# Antibody swaps against Vps25

The target is vacuolar protein-sorting-associated protein 25 (Vps25) from Dictyostelium discoideum.

Target sequence: MSNQVFQFPPYYHKEPFFTIQPILNTRKKQFQMWQDLILQYCRYYKIYELDINESIKSNSVLFNNEKINRKLSREALKSIIDDIIENGFAEWVDKEKEKEKEKDKDNNNNNRVLIMWRKPDEWASLIYKWVADCGLLNTVLTVWEIQNGDDSKKQEFHQLNTTILMKSLKVLEKQSKCQTFSQDENVGVKFFSI

Starting antibody Fv, numbered sequentially along each chain: VH: QVQLQESGPGLVKPSETLSLTCTVSGGSISSYYWTWIRQPPGKGLEWIGYIYYSGSTDYNPSLKSRATISVDTSKNQFSLKLSSVTAADTAVYYCARDTYYYDSSGWDDAFDIWGQGTLVTVSS VL: AIQMTQSPSSLSASVGDRVTITCRASQGIRNYLGWYQQKPGKAPKLLIYAASSLQSGVPSRFAGRGSGTDFTLTISSLQPEDFATYYCLQDYNYPWTFGQGTKVEIK

Structure prediction before any mutation:
């Protein structure tokens, strides 16, 4: 498994896939296929953030198919990412851009994107079930123990991105299923029976 | 081999809600568009609407106020509800898979797999 | 919505005949057109996508042509299993719309 490479779908090898389609309905389908591919690729390699500039500069295999000599342009990649964000599977990491710059779609600061191939509420359910199954309700865990502890090694959320993990704990906190505590630079979490 | 099967009541009273489910077997519902199409007896085909497996939908404007398509990925199913039915809604209802095709000139969609169809009659 | 008009509405032909069915769109749809075959009591079956591309497993006697607004389906040598109703479908813009159908009867 760790020595395997991601198997690209047949459509990744078709030249028109790398050119933004002019017809809106066709482009919607193209963007859904790019969303699926990006999410599956990131899930396979446990990638939680993409850097658009680095992906383009490094000729990342996700966006550059050398066999057919085709790659996404920067503008195409940004358009696809914007669509993924609109669908709730990604968000910009840099926060300065979101308030007044919604009117300016070509914000040069939009570069790092958080990829949520599983949404925070789904992660929340997995974490809460694991806590309950392990008999850890009404005890205090650190965020580090959830993320990196030996007891979580078999769980999909093992080594989960900290931003996504905190979002997931906020979901549980709004449901009264946990409460977080700050402790120096660490965060503790107490999970409750309901 | 992927197969689609429609299920639901064959008789629905006027003003009530028609409810159908399409079960996908031999393959996954993920990564596809799923569509409902109907055909009144002896007449042509009418596209009702689609759902993408992630939940995104669109509908024929003629039915948009009354139609709801939903998906349950855990059951490998998608469904149609059509409210406030009349005799004009009597038809064979088909579910279909929307598949993408590519060539050197671009791509196109087509319905490559259809269910067998189920007749729904709206009558008192 | 884009209207699709087929002609003729029905035809009768003998085995071995060349049959041509036309489909006209109310506006340009490039090559976003499919052809479907429906036998009595059965679901439609995909024959042609993208106006001219033959679906896997469909006999080569079926051919689609056209772009823009005017499209044809040709059966080069009609076989007994080809009697059916044929529909075109535009997938250029929502709502997707079918033609009214062309019934092919074999004498």
């Amino acid at each position: 498994m760790s020595n395997q490479v991601f198997q690209f779908p047949p459509y990744y090898h078709k030249e028109p896939f790398f050119t933004i389609q002019p017809i809106l309905n066709t482009r919607k389908k193209q963007f859904q296929m790019w969303q699926d591919l990006i999410l599956q690729y990131c899930r396979y390699y446990k990638i939680y953030e993409l850097d658009i500039n680095e992906s383009i500069k490094s000729n990342s295999v996700l966006f550059n198919n050398e066999k057919i000599n085709r790659k996404l342009s920067r503008e195409a990649l940004k358009s696809i990412i914007d669509d993924i964000i609109e669908n709730g599977f990604a968000e910009w990491v840099d926060k300065e851009k979101e308030k007044e710059k919604e009117k300016d779609k070509d914000n040069n600061n939009n570069n790092r994107v958080l990829i949520m191939w599983r949404k925070p509420d789904e992660w929340a359910s997995l974490i809460y079930k694991w806590v309950a199954d392990c008999g850890l309700l009404n005890t205090v865990l650190t965020v580090w123990e959830i993320q990196n502890g030996d007891d979580s090694k078999k769980q999909e959320f093992h080594q989960l991105n900290t931003t996504i993990l905190m979002k997931s704990l906020k979901v549980l906190e709004k449901q009264s299923k946990c409460q977080t505590f700050s402790q120096d630079e660490n965060v503790g979490v107490k999970f409750f029976s309901i | 081999q992927v197969q689609l099967q429609e299920s639901g009541p064959g008789l629905v009273k006027p003003s009530e809600t028609l409810s159908l489910t399409c079960t996908v077997s031999g393959g996954s519902i993920s990564s596809y568009y799923w569509t409902w199409i109907r055909q009144p007896p002896g007449k042509g085909l009418e596209w009702i609407g689609y759902i993408y497996y992630s939940g995104s939908t669109d509908y024929n404007p003629s039915l948009k106020s009354r139609a709801t398509i939903s998906v349950d990925t855990s059951k490998n199913q998608f469904s149609l509800k059509l409210s406030s039915v009349t005799a004009a809604d009597t038809a064979v209802y088909y579910c279909a898979r929307d598949t993408y095709y590519y060539d050197s000139s671009g791509w196109d969609d087509a319905f490559d797999i259809w269910g067998q169809g189920t007749l729904v009659t709206v009558s008192s | 919505a884009i209207q699709m008009t087929q002609s003729p509405s029905s035809l009768s032909a003998s085995v071995g005949d060349r049959v041509t069915i036309t489909c006209r769109a109310s506006q340009g749809i490039r090559n976003y057109l499919g052809w479907y075959q429906q036998k009595p009591g059965k679901a439609p079956k995909l024959l042609i996508y993208a106006a001219s591309s033959l679906q896997s497993g469909v006999p080569s006697r079926f051919a689609g042509r056209g772009s823009g607004t005017d499209f044809t389906l040709t059966i080069s040598s009609l076989q007994p299993e080809d009697f059916a109703t044929y529909y075109c479908l535009q997938d250029y813009n929502y709502p997707w719309t079918f033609g009214q159908g062309t019934k092919v009867e074999i004498k």

All structures and binding effects here are computed, not measured, and may be mistaken.

## Variant 1: VH D58N and D108P

Is this variant predicted to be a poorer binder than the reference, the starting design?

Result: No, an equally poor one. Removing these acidic side chains from CDR-H2 and CDR-H3 leaves the antibody, like the reference, without a reliable placement on the target.

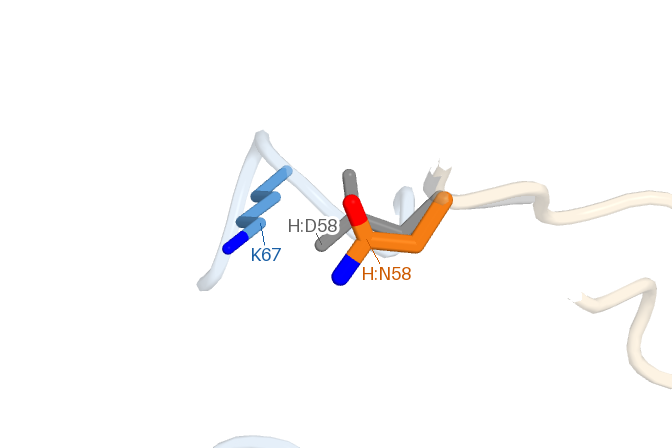
VH D58N is shown near target K67, with the old binder overlaid on the new pose, the old side chain gray, the new one orange and the target blue. The close-ups each come from a single predicted structure, whose polar contacts are dashed; the discussion ignores those that don't recur across predictions.

## Variant 2: VH T35S and D58N, VL G34A

Does this variant retain less predicted affinity than the reference?

Result: No, it retains just as little. Pairing D58N with small size changes in CDR-H1 and CDR-L1 yields no trustworthy complex.

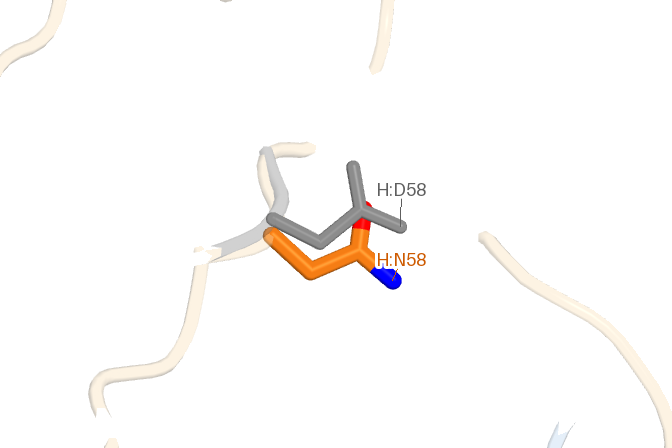
VH D58N is shown with the old binder overlaid on the new pose and no target residue nearby.

## Variant 3: VH D58N and S105T

Might this variant be expected to bind more poorly?

Result: No; binding should be similarly poor. With an extra methyl group in CDR-H3 alongside D58N, the antibody's position stays uncertain.

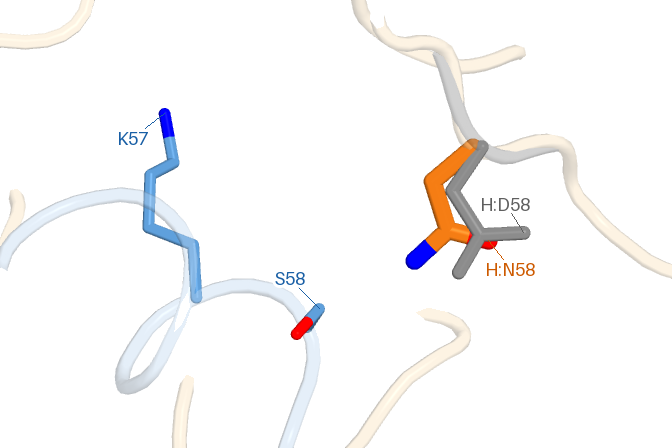
VH D58N is shown near target K57 and S58, with the old binder overlaid on the new pose.

## Variant 4: VH D58N and D108S

Is this variant modelled as a poorer binder than the reference?

Result: No, an equally weak one. Small, polar serine at VH 108 settles the complex no better than rigid proline. The starting design remains the reference.

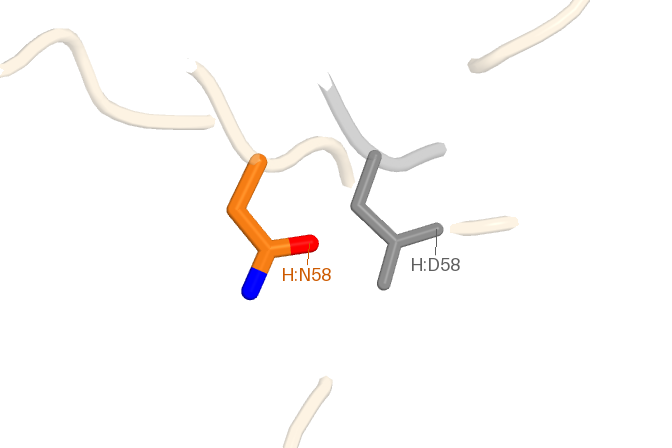
VH D58N is shown with no target residue close enough to draw.

## Variant 5: VH S31Y and Y102T

Does this variant retain less computed affinity than the reference?

Result: No, it holds far more, and becomes the reference. A defined interface appears. In CDR-H1, VH Y31 lies against target P9, P10 and Y11 and hydrogen-bonds to target Q40. In CDR-H3, VH T102 rests on target P16. Aromatic rings pair well with prolines, so tyrosine plausibly supplies a surface that serine lacks, although this variant cannot separate the two swaps.

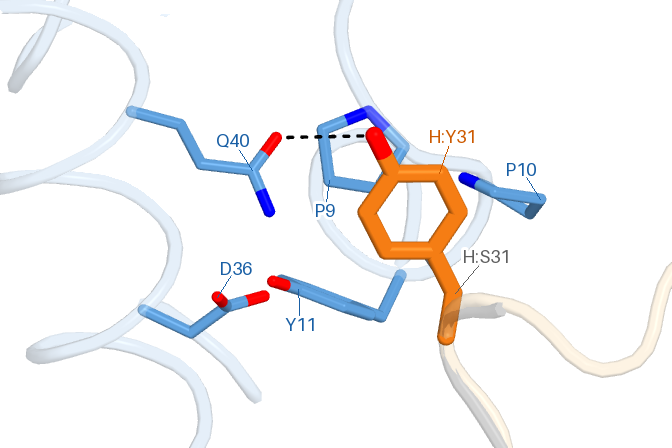
VH S31Y is shown with target P9, P10, Y11, D36 and Q40, the old binder overlaid on the new pose.

## Variant 6: VH S56E and T99Y

Might this variant be expected to bind more poorly?

Result: Yes, poorer binding is expected, so the reference stands. In CDR-H2, VH S56 sits against target Q32, whereas the longer glutamate only grazes Q32 and Q35. Neither residue at VH 99, in CDR-H3, makes a lasting contact.

Elsewhere, VH Y31, Y52 and W107 lose their packing with target P10, Q32 and M33, respectively. That may outweigh new hydrogen bonds to target Q32 and N25 and new packing on target K14.

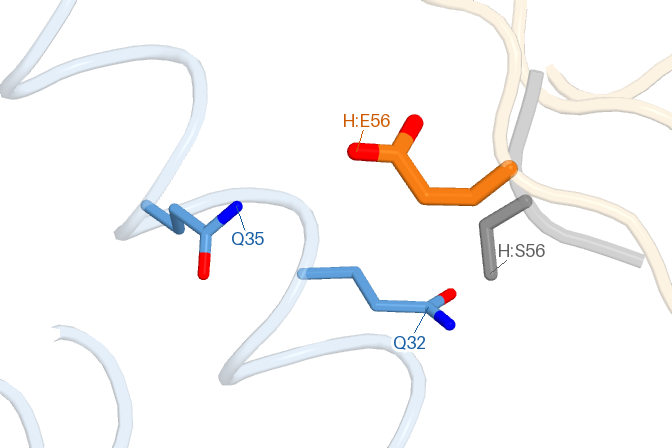
VH S56E is shown with target Q32 and Q35.

## Variant 7: VH D58N and T102Y

Is this variant predicted to be a poorer binder than the reference?

Result: No, a roughly equivalent one, and neither swap is kept. Neutral VH N58 gives up the aspartate's salt bridge with target K28, while VH Y102 meets target P16 as threonine does. The bridge therefore seems dispensable. Since the original tyrosine is back at VH 102, the gain in variant 5 probably comes mainly from S31Y.

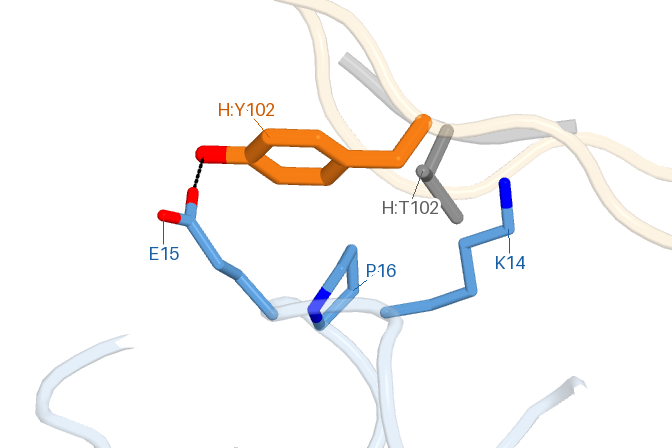
VH T102Y is shown with target K14, E15 and P16.

## Variant 8: VH S56E, T99Y, T102K and S104P

Does this variant retain less predicted affinity than the reference?

Result: Yes, it retains less and is set aside. VH K102 keeps the contact with target P16 and adds a salt bridge to target E15, which VH 104 no longer brushes. VH E56 stays against target Q32, and VH Y99 skims target K14.

Hydrogen bonds form elsewhere, but VH W107 loses its packing on target P16, as does VL W96 on target K29. The added polar contacts may not repay the cost of shedding water and losing aromatic packing.

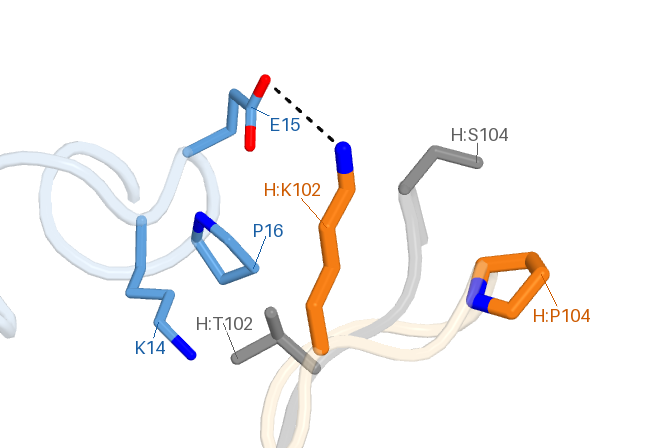
VH T102K and S104P are shown with target K14, E15 and P16.

## Variant 9: VH S56E and S105Y

Might this variant be expected to bind more poorly?

Result: Yes, probably, though the prediction is uncertain; the reference is unchanged. VH 56 meets target Q32 before and after, and neither serine nor tyrosine at VH 105 steadily engages the target. The contacts do not explain the apparent decline.

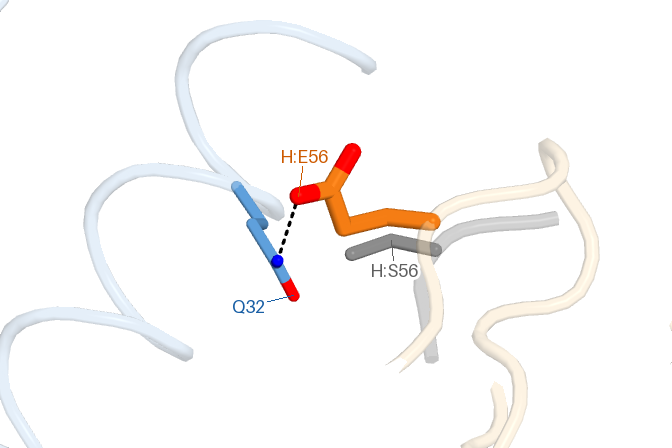
VH S56E is shown with target Q32.

## Variant 10: VH Y31W, S56E, T99Y, S104P and S105H

Is this variant modelled as a poorer binder than the reference?

Result: No, a slightly better one, and all five swaps enter the reference. VH W31 lacks tyrosine's hydrogen bond to target Q40, but its larger ring system spreads beyond target P9, P10 and Y11 onto F6, D36, L37 and Q40. VH E56 still meets target Q32, VH Y99 grazes target K14, and VH P104 and H105 make no persistent contact.

Broader packing by tryptophan is a plausible source of the gain, though it is not tested alone. Losses may limit the benefit: the VH D58 salt bridge to target K28 disappears, as do the VH Y33 hydrogen bond and VL W96 packing with target K29.

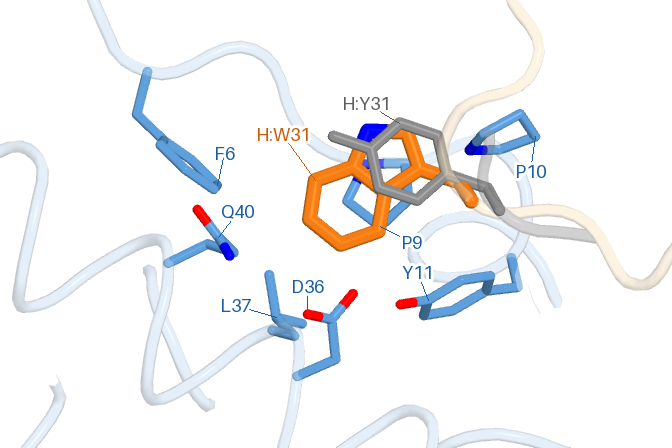
VH Y31W is shown with target F6, P9, P10, Y11, D36, L37 and Q40.

## Variant 11: VH D103N

Does this variant retain less computed affinity than the reference?

Result: No, it holds slightly more and becomes the reference. In CDR-H3, VH D103 only brushes target P16, and asparagine has no stable partner. Removing a negative charge from a loop near target E15 might help, but the contacts offer no direct explanation.

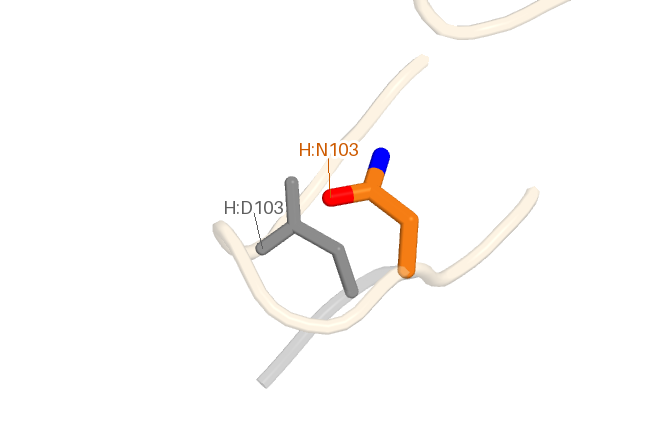
VH D103N is shown with no target residue close enough to draw.

## Variant 12: VH W31S, E56N and Y100Q

Might this variant be expected to bind more poorly?

Result: Yes, far poorer binding is expected, and the swaps are dropped. Small VH S31 scarcely reaches target P9, P10 and Y11. In CDR-H3, VH Y100 lies against target Y11 and K14 and hydrogen-bonds to the target F17 backbone; glutamine trades all this for contact with target M33. VH N56 stays on target Q32.

Losing two aromatics around target Y11 probably overwhelms the contacts gained elsewhere, though each swap's share is unknown.

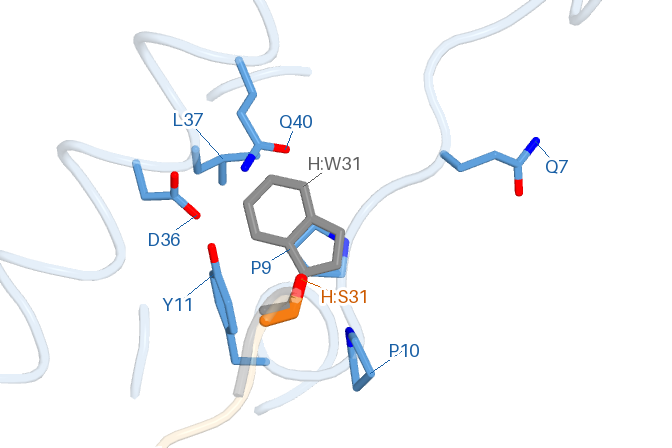
VH W31S is shown with target Q7, P9, P10, Y11, D36, L37 and Q40.

## Variant 13: VH Y52L

Is this variant predicted to be a poorer binder than the reference?

Result: Yes, a far poorer one, so tyrosine stays. In CDR-H2, VH Y52 hydrogen-bonds to target Y11 and D36 while pressing against target Q32, M33 and D36. With leucine, the antibody can no longer be placed reliably. This lone swap suggests that hydrophobic bulk is insufficient here: the site seems to need the flat ring, its hydroxyl or both.

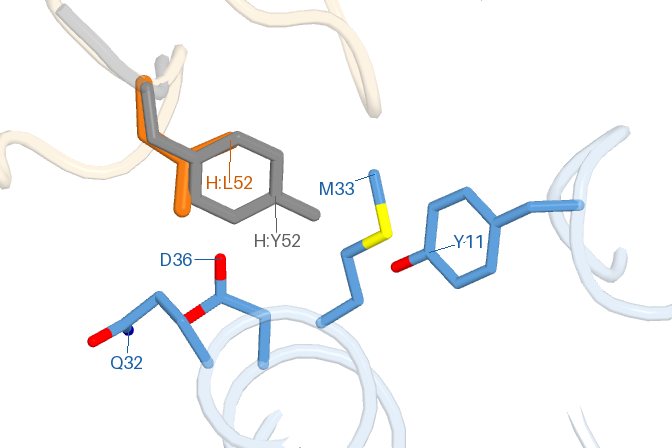
VH Y52L is shown with target Y11, Q32, M33 and D36.

## Variant 14: VH T102K

Does this variant retain less predicted affinity than the reference?

Result: No, it retains about the same, and the reference stands. VH T102 lightly touches target K14, E15 and P16; lysine settles on P16 without the salt bridge seen in variant 8. VH Y50 gains packing on target K29 while VH W31 loses it on target L37, perhaps an even trade.

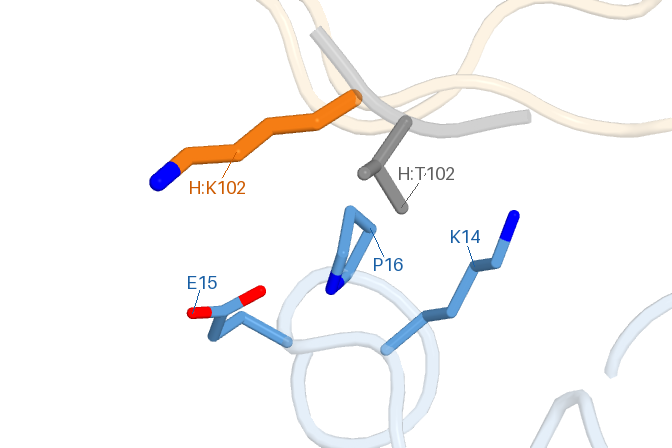
VH T102K is shown with target K14, E15 and P16.

## What Vps25 wants from a binder

The best design is variant 11, carrying VH S31W, S56E, T99Y, Y102T, D103N, S104P and S105H. It is predicted to bind far better than the start, with moderate confidence in its modelled interface.

Final sequence: VH: QVQLQESGPGLVKPSETLSLTCTVSGGSISWYYWTWIRQPPGKGLEWIGYIYYSGETDYNPSLKSRATISVDTSKNQFSLKLSSVTAADTAVYYCARDYYYTNPHGWDDAFDIWGQGTLVTVSS VL: AIQMTQSPSSLSASVGDRVTITCRASQGIRNYLGWYQQKPGKAPKLLIYAASSLQSGVPSRFAGRGSGTDFTLTISSLQPEDFATYYCLQDYNYPWTFGQGTKVEIK

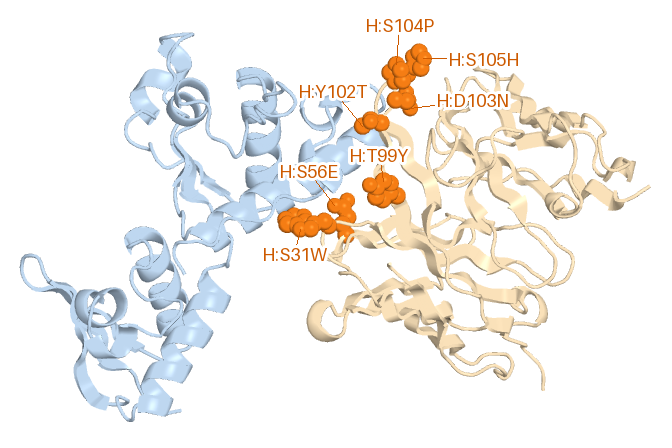
The final complex is shown with the target pale blue, the binder pale orange and side chains that differ from the start as orange spheres.

The predictions favor a large aromatic at VH 31, covering target P9, P10 and Y11, and tyrosine at VH 52, combining packing with hydrogen bonds to target Y11 and D36. Less directly, they support tyrosine at VH 100.

Other modelled contacts are untested. VH Y33 and W107 lie against target K29 and M33, VH Y53 hydrogen-bonds to target D36, and acidic VH D98 and D109 pair with target K29. VL R30, Y92, N93 and Y94 cover target I23 and N25.

VH 102 appears tolerant, accepting threonine, tyrosine or lysine, and salt bridges to target E15 or K28 bring no evident advantage. Above all, the predictions favor avoiding smaller, nonaromatic residues at VH 31, 52 and 100, and keeping aromatic packing rather than trading it for extra polar contacts.